# Editing a minibinder against an Rsd/AlgQ anti-sigma factor

The binder covers a mostly helical surface of an Rsd/AlgQ family anti-sigma factor from Alteromonas, where aromatic and aliphatic side chains lie among acidic ones. Every structure here is computed, and every verdict on binding comes from a prediction rather than a measurement.

Target sequence: MLSTTEHKTSRGYEVSVVLNNWLNERQQLWVDYCSIAGLTANKSSESSPLPSNRQLASFCELMMDYVSAGHFEIFDILASEDPNGEALRESLYPQLLKTTDQALEFNDAYGGVEEIINPAMFERAVARLGETLAVRFELEDRIIQHLAERFMPIEVDSLS

Starting binder, 63 residues: MRKLTFKQKFVVYGLAFKLGLSPEEAQKLMEKYLSDEEIEALNNMEAEERIEAAYDLYKKIKA

Structure prediction before any mutation:
Amino acid sequence: MLSTTEHKTSRGYEVSVVLNNWLNERQQLWVDYCSIAGLTANKSSESSPLPSNRQLASFCELMMDYVSAGHFEIFDILASEDPNGEALRESLYPQLLKTTDQALEFNDAYGGVEEIINPAMFERAVARLGETLAVRFELEDRIIQHLAERFMPIEVDSLS
Amino acid sequence: MRKLTFKQKFVVYGLAFKLGLSPEEAQKLMEKYLSDEEIEALNNMEAEERIEAAYDLYKKIKA
């Protein structure tokens, strides 16, 4: 009994660690997004709404890491030995790919710049990125719920 | 070590995740297995093609 539970718990623990790390990155990514978008506390009194080059580079590297972890770690776990997970990935993948393209385009436009040359264009790009991230997070939430139901049954509060 | 665009770094991070390596180690492997021309070509790919390139490179290294 315990050896079977221990075996399942070991794999479920490994998946939960990966998921928790990924969700912590998402939380930090959203915090950093709000900072570069001027949506932080006291934004109404901000005298300089544009982020520094360091803030932009840091944000773009975090977004790169987060998006990469999705494609090369999380989505592989989703499809691994799970026909329902593979079907879910296939159904979401076109939209996931679109949001990945949009994220990498933003990163290459702003992640290595020495200064923002066109602030109005930057503000529109950041607003569009916010919409991209919202769509991405909704798609990812379906994956996260699936993985949680498969690998962390004792943590599921969906029985209401 | 060469400076990479974010599109090129995406492939490096893909290798790092698949092989359990640091980004620096993964970059050295990418540079060992891809020519300079192939590395530059990553910049002109769409996300799907770039993801496929990362998986193809991973498979080449594992072979």

The surface includes one stretch of the target from C60 to D76 and another from L97 to G111. The binder meets it with helix 1, helix 4 and the loop just before helix 4. Below, residues numbered 55 or lower belong to the binder, and higher ones to the target. Each design is made from the running best and compared with it.

## 1. F6H/F10V

What does F6H/F10V do to helix 1? It comes out far behind in the prediction, with no reliable placement on the target. In the starting binder, F6 lies against the target's C60, E61, M64, N107 and G111, while F10 touches M64, S68, H71, F72, T100 and L104. Histidine is more polar and valine much shorter, so together they probably give up too much hydrophobic contact.

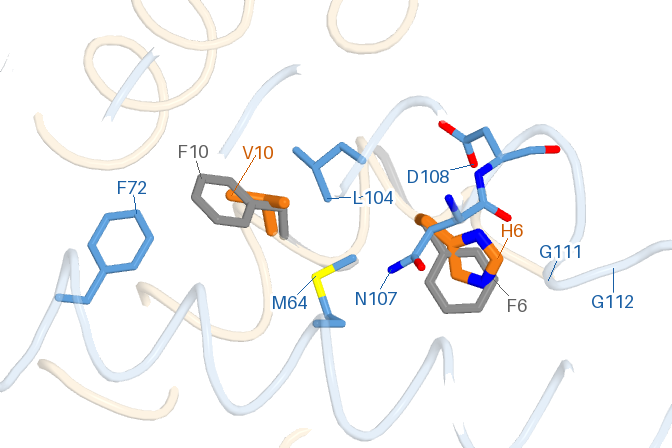
F6H/F10V laid onto the earlier pose near M64, F72 and N107, with old side chains gray, new ones orange and target residues blue. Only one of the repeated predictions is pictured each time, with dashes for its possible hydrogen bonds; some don't hold up in repeat predictions, and the text doesn't count them.

## 2. F6W/Y13K

How does F6W/Y13K fare on the same helix? The pair is predicted to be beneficial and becomes the running best. W6 keeps the neighbors of F6, and a hydrogen bond to the target's N107 backbone replaces a backbone bond to D108. Y13 rests on M64 and D65, whereas K13 forms a salt bridge with D65. The larger ring and the complementary charge are both plausible contributors.

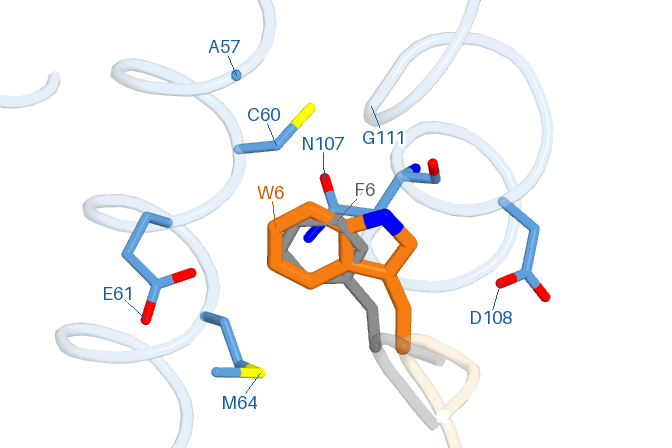
F6W beside the target's C60, M64, N107 and G111.

## 3. K9E/A47I

Does K9E/A47I change the picture? It is predicted to be neutral and is not kept. On helix 1, K9 touches the target's M64, while E9 brings a negative charge close to E61. On helix 4, I47 packs against L97, T100 and D101 but lacks the backbone hydrogen bond that A47 makes to D101. Extra packing may offset the repulsion, or neither may matter much.

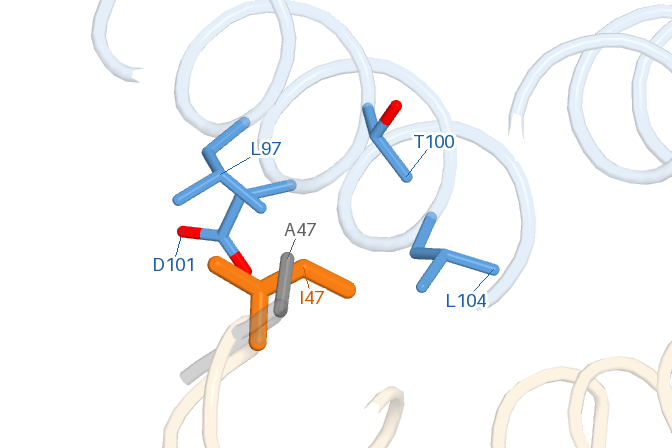
A47I with the target's L97, T100 and D101.

## 4. G14M/I51R

What follows from G14M/I51R? The binder is far less likely to bind, by the model, and has no dependable pose. In the running best, G14 on helix 1 just grazes the target's F72, and I51 on helix 4 lies against H71 and F72. Methionine could crowd that ring and arginine brings charge beside it, but this design cannot separate the two effects.

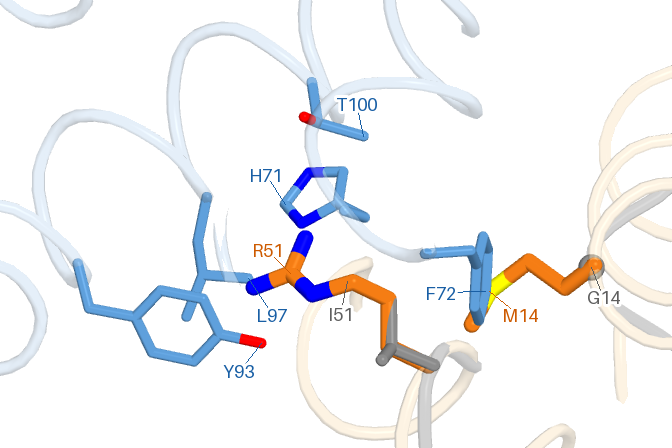
G14M/I51R laid onto the earlier pose near the target's H71, F72 and Y93.

## 5. G14W/I51S

And if those positions receive G14W/I51S? The design falls far behind in the prediction, again without a trustworthy pose. Tryptophan puts a bulky ring where glycine has no side chain, and serine is too short to cover the target's H71 and F72 as isoleucine does. Crowding, lost packing or both could be responsible.

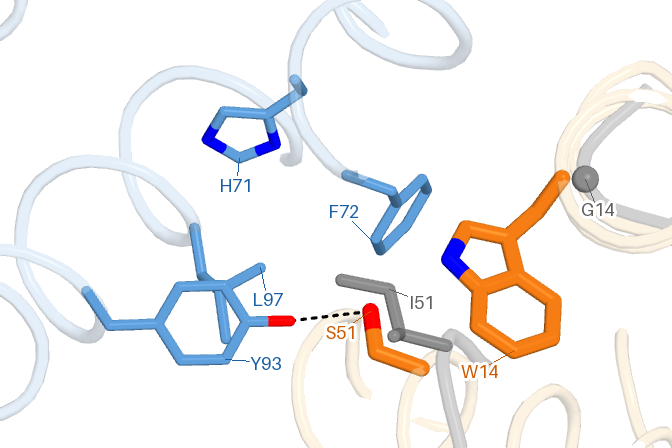
G14W/I51S with the target's H71, F72 and L97.

## 6. K13R/G14Y

How do the neighboring edits K13R/G14Y turn out? They are expected to hurt badly. Yet R13 keeps the salt bridge to the target's D65, adds one to E61 and touches M64, while Y14 packs against F72. Elsewhere, W6 loses G111 and A47 loses T100. The new contacts look attractive and do not explain the result, though the losses suggest that bulk at position 14 shifts the fit.

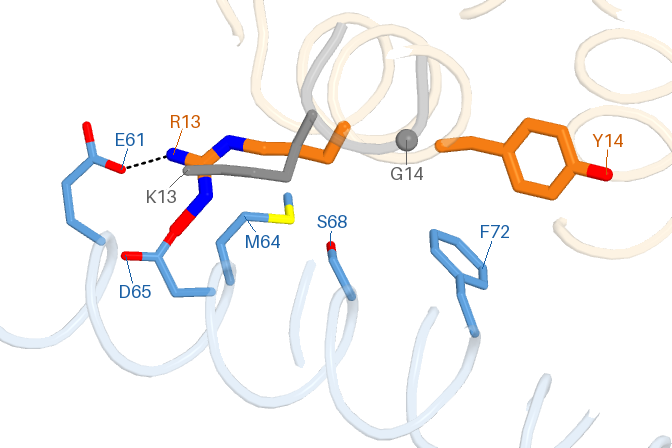
K13R/G14Y beside the target's E61, D65 and F72.

## 7. F17L/I51R

Where does F17L/I51R land? It comes out about level in the prediction, so the running best stands. On helix 1, F17 touches the target's A69, F72 and E73, whereas L17 touches S68 and F72. R51 still lies along H71 and F72, and also reaches Y93 with a hydrogen bond. Arginine can therefore fit here, which points to G14M as the likelier problem in design 4.

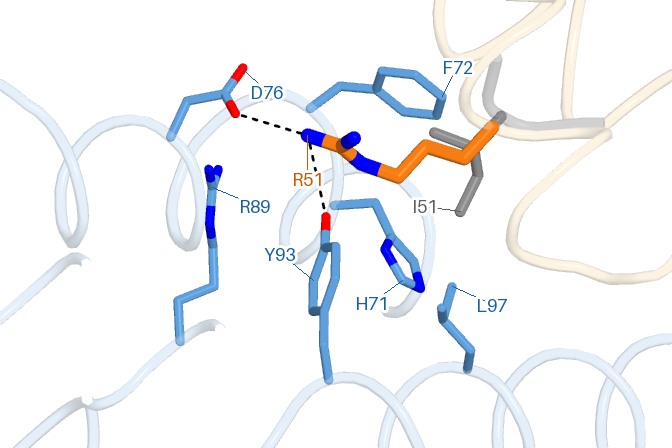
I51R among the target's H71, F72 and Y93.

## 8. F10V/I51Y

What about F10V/I51Y, which moves an aromatic ring from helix 1 to helix 4? The prediction puts it far behind and finds no convincing pose. Valine probably cannot span the target's S68, F72, T100 and L104 as F10 does, and a rigid tyrosine may fit poorly against H71 and F72. F10V now appears in two large losses, though never alone.

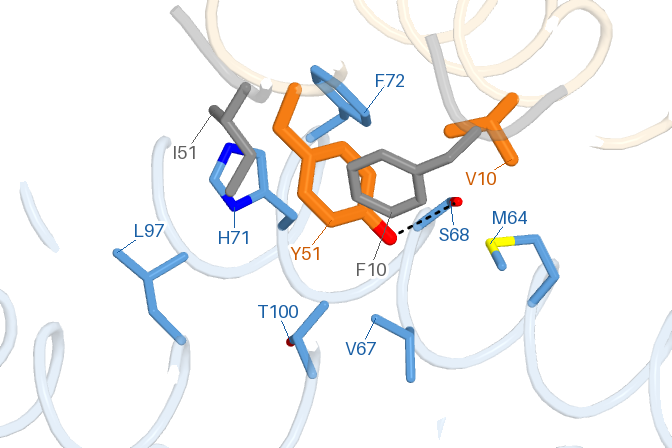
F10V/I51Y with the target's S68, H71, F72 and T100.

## 9. G14K/Y55F

What is the effect of G14K/Y55F? It is predicted to be strongly deleterious, leaving the binder's position uncertain. Y55, on helix 4, rests on the target's F72 and hydrogen-bonds to D76, and phenylalanine lacks the hydroxyl for that bond. Lysine adds length and charge beside F72. Every replacement of G14 has accompanied a large loss, suggesting that there is little room there.

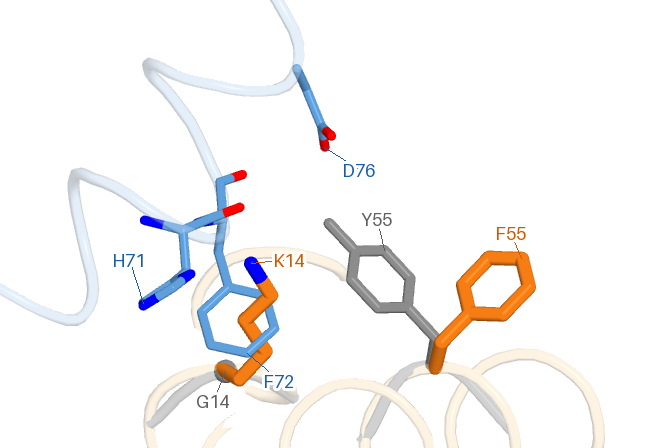
G14K/Y55F laid onto the earlier pose by the target's H71, F72 and D76.

## 10. F10K/K18F

Can helix 1 trade a ring and a charge, as in F10K/K18F? By the model, binding becomes much less likely, and no credible pose emerges. K10 would put a charge in the largely nonpolar pocket by the target's F72 and L104, while F18 cannot form the salt bridge that K18 makes with D76. Both side chains seem mismatched to their surroundings.

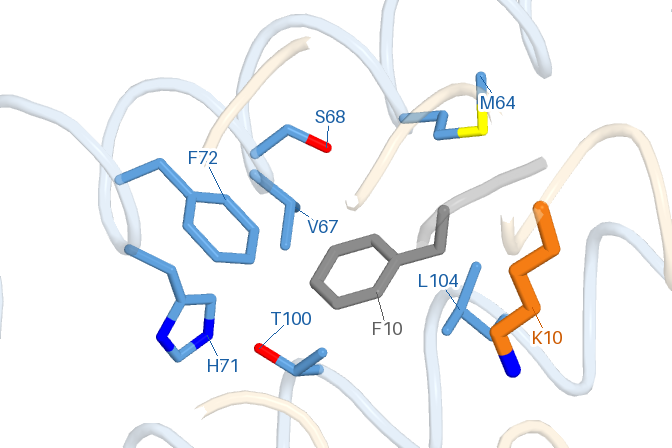
F10K laid onto the earlier pose among the target's M64, F72 and L104.

## 11. K18F/I51M

What happens with K18F/I51M? This design comes out well behind in the prediction, a large loss. F18 gives up the salt bridge to the target's D76 and packs against F72 instead. M51 keeps the H71 and F72 contacts of isoleucine, but Y55 loses F72 and A47 loses T100. The missing charge pair is a reasonable suspect, although methionine may also disturb how helix 4 sits.

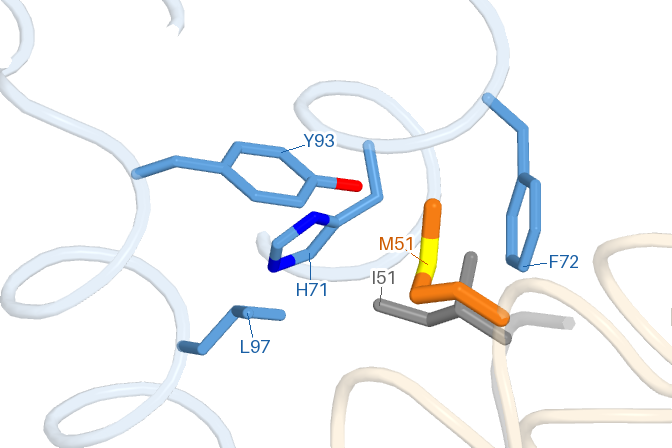
I51M beside the target's H71 and F72.

## 12. F17K/K28E

How does the model judge F17K/K28E? The edits are expected to help, and this becomes the running best. K17 leaves the target's F72, keeps A69 and E73, and adds S68, placing a positive charge near an acidic residue. F10 also gains V67 and loses L104. Position 28, on helix 2, has no lasting target contact before or after, so K17 is the more direct explanation, though an indirect effect of E28 remains possible.

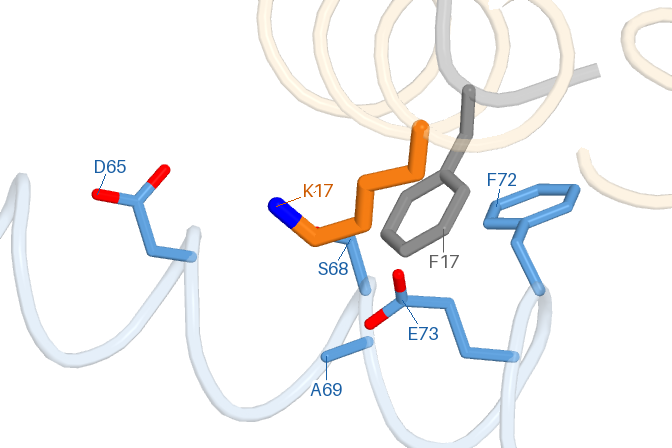
F17K with the target's S68, A69, F72 and E73.

## 13. K9F/F10D

What does K9F/F10D bring to helix 1? A large drop is predicted, and the model cannot place the binder reliably. F9 cannot keep the salt bridge from K9 to the target's E61. D10 would set a short, charged side chain against M64, V67 and F72, where shedding water is costly. Since design 3 tolerates a charge reversal at position 9, F10D is the likelier cause.

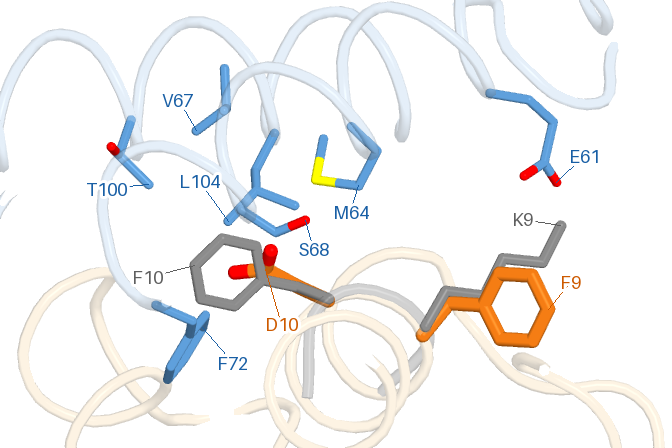
K9F/F10D laid onto the earlier pose near the target's E61, M64 and F72.

## 14. E46R/Y55V

Does E46R/Y55V make a difference? The prediction is essentially unchanged, and neither edit is kept. In the loop, R46 removes the like-charge pairing of E46 with the target's D101, but only brushes that residue. V55 hardly reaches F72 and loses the tyrosine's hydrogen bonds to D76 and the H71 backbone. A gain may cancel a loss, but Y55 looks dispensable here, which casts further suspicion on G14K in design 9.

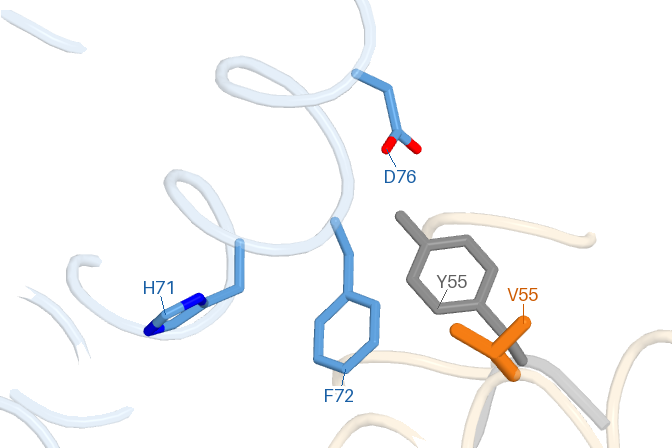
Y55V near the target's H71, F72 and D76.

## 15. K17V/I51L

How does K17V/I51L compare? It is less likely to bind, by the model. V17 touches the target's F72 and E73, but loses S68 and A69 along with the lysine's charge. L51 keeps H71 and F72 and adds Y93. With packing preserved at position 51, the loss more plausibly comes from putting a short, uncharged side chain near E73.

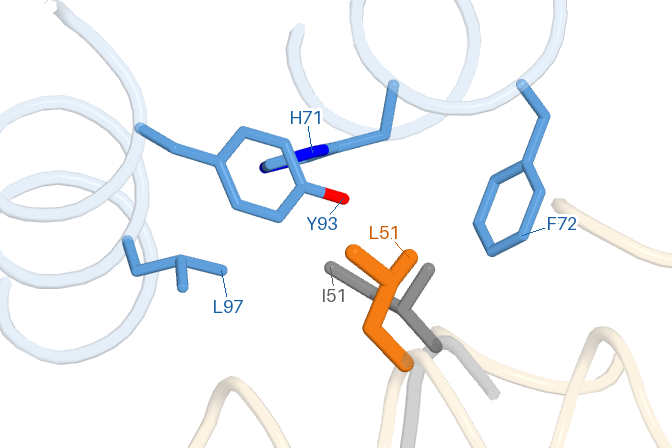
I51L with the target's H71, F72 and Y93.

## 16. E46K/R50L

What comes of E46K/R50L, in the loop and helix 4? It comes out ahead in the prediction and becomes the running best. K46 lies against the target's D101, replacing a like charge with an opposite one. R50 only skims D101 and L104, and L50 only skims L104. A47 regains T100, while K7 loses its salt bridge to D108. Relieved repulsion may contribute, but E46R brings no net gain in design 14, and R50L could matter too.

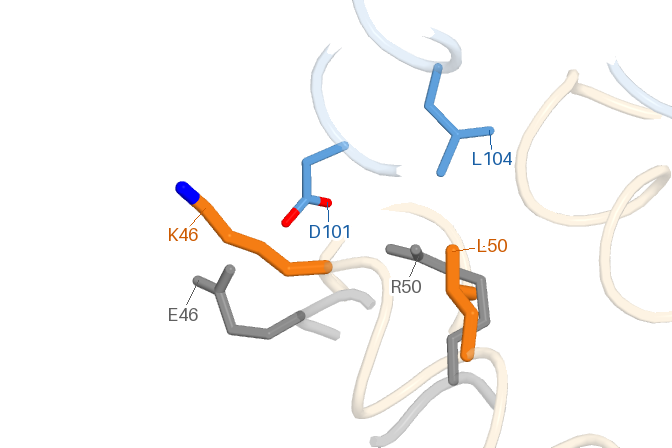
E46K/R50L beside the target's D101 and L104.

## 17. W6F/K17F

What if W6F/K17F restores two starting residues? The pair is predicted to be deleterious. F6 keeps the target's C60, M64, N107 and G111, but loses E61 and the hydrogen bond to the N107 backbone. F17 packs against F72, giving up the lysine's hydrogen bond to S68 and its charge near E73. Polar contacts disappear at both sites, so either edit could account for the loss.

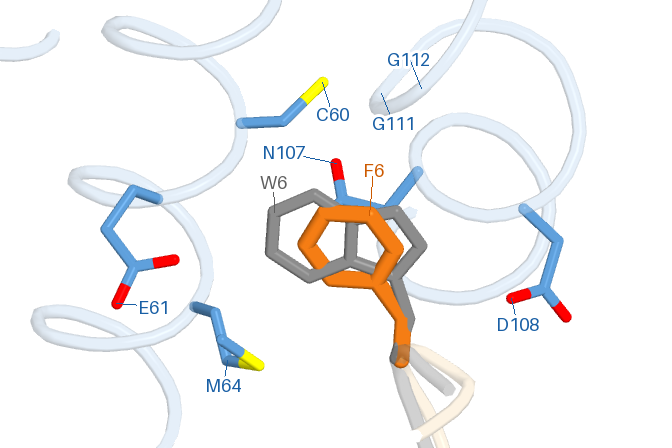
W6F among the target's C60, E61, M64 and N107.

## 18. W6F/K18F

How does W6F/K18F fare? It too falls behind in the prediction. F6 again loses the target's E61 and the N107 hydrogen bond, while F18 keeps F72 but loses the salt bridge to D76. K13 loses its salt bridge to E61. K17 gains one to E73, apparently without making up the difference.

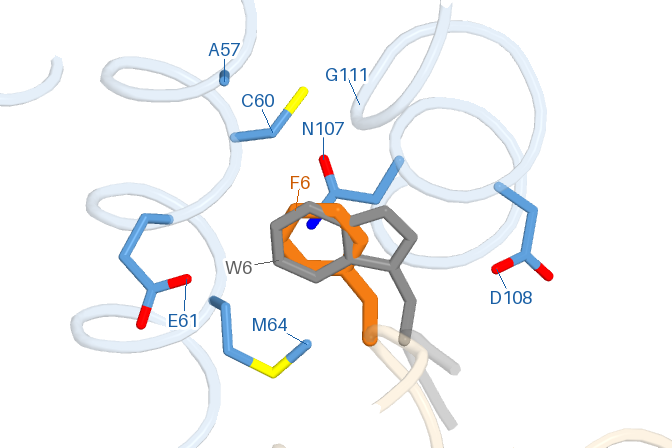
W6F with the target's E61, M64, N107 and G111.

## The best design and what the target wants

Design 16 is the best overall. It carries F6W/Y13K/F17K/K28E/E46K/R50L and comes out far ahead of the starting binder in the prediction, with a confidently modelled interface.

Final sequence: MRKLTWKQKFVVKGLAKKLGLSPEEAQELMEKYLSDEEIEALNNMKAEELIEAAYDLYKKIKA

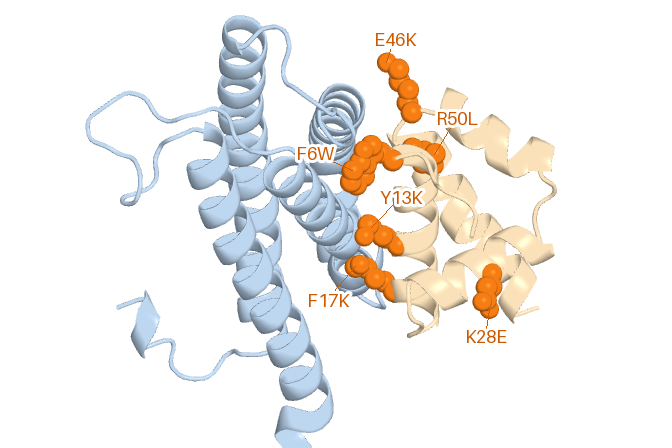
The final complex, with the target pale blue, the binder pale orange and side chains that differ from the start as orange spheres.

The predictions favor two aromatic anchors on the binder's helix 1: tryptophan at 6, covering the target's M64 and hydrogen-bonding to the N107 backbone, and phenylalanine at 10, between M64, F72 and T100. Around them, they favor lysines facing the target's acids: K13 by E61 and D65, K17 by E73, K18 by D76 and, in the loop, K46 by D101. On helix 4, position 51 appears to need a side chain that can lie along H71 and F72, as isoleucine does and arginine also can. Positions 9, 47 and 55 seem more forgiving.

The predictions argue against replacing G14 with anything bulky, putting a small or charged residue at 10, or exchanging K18 for phenylalanine. Because every design changes two residues, these single-position preferences remain inferences.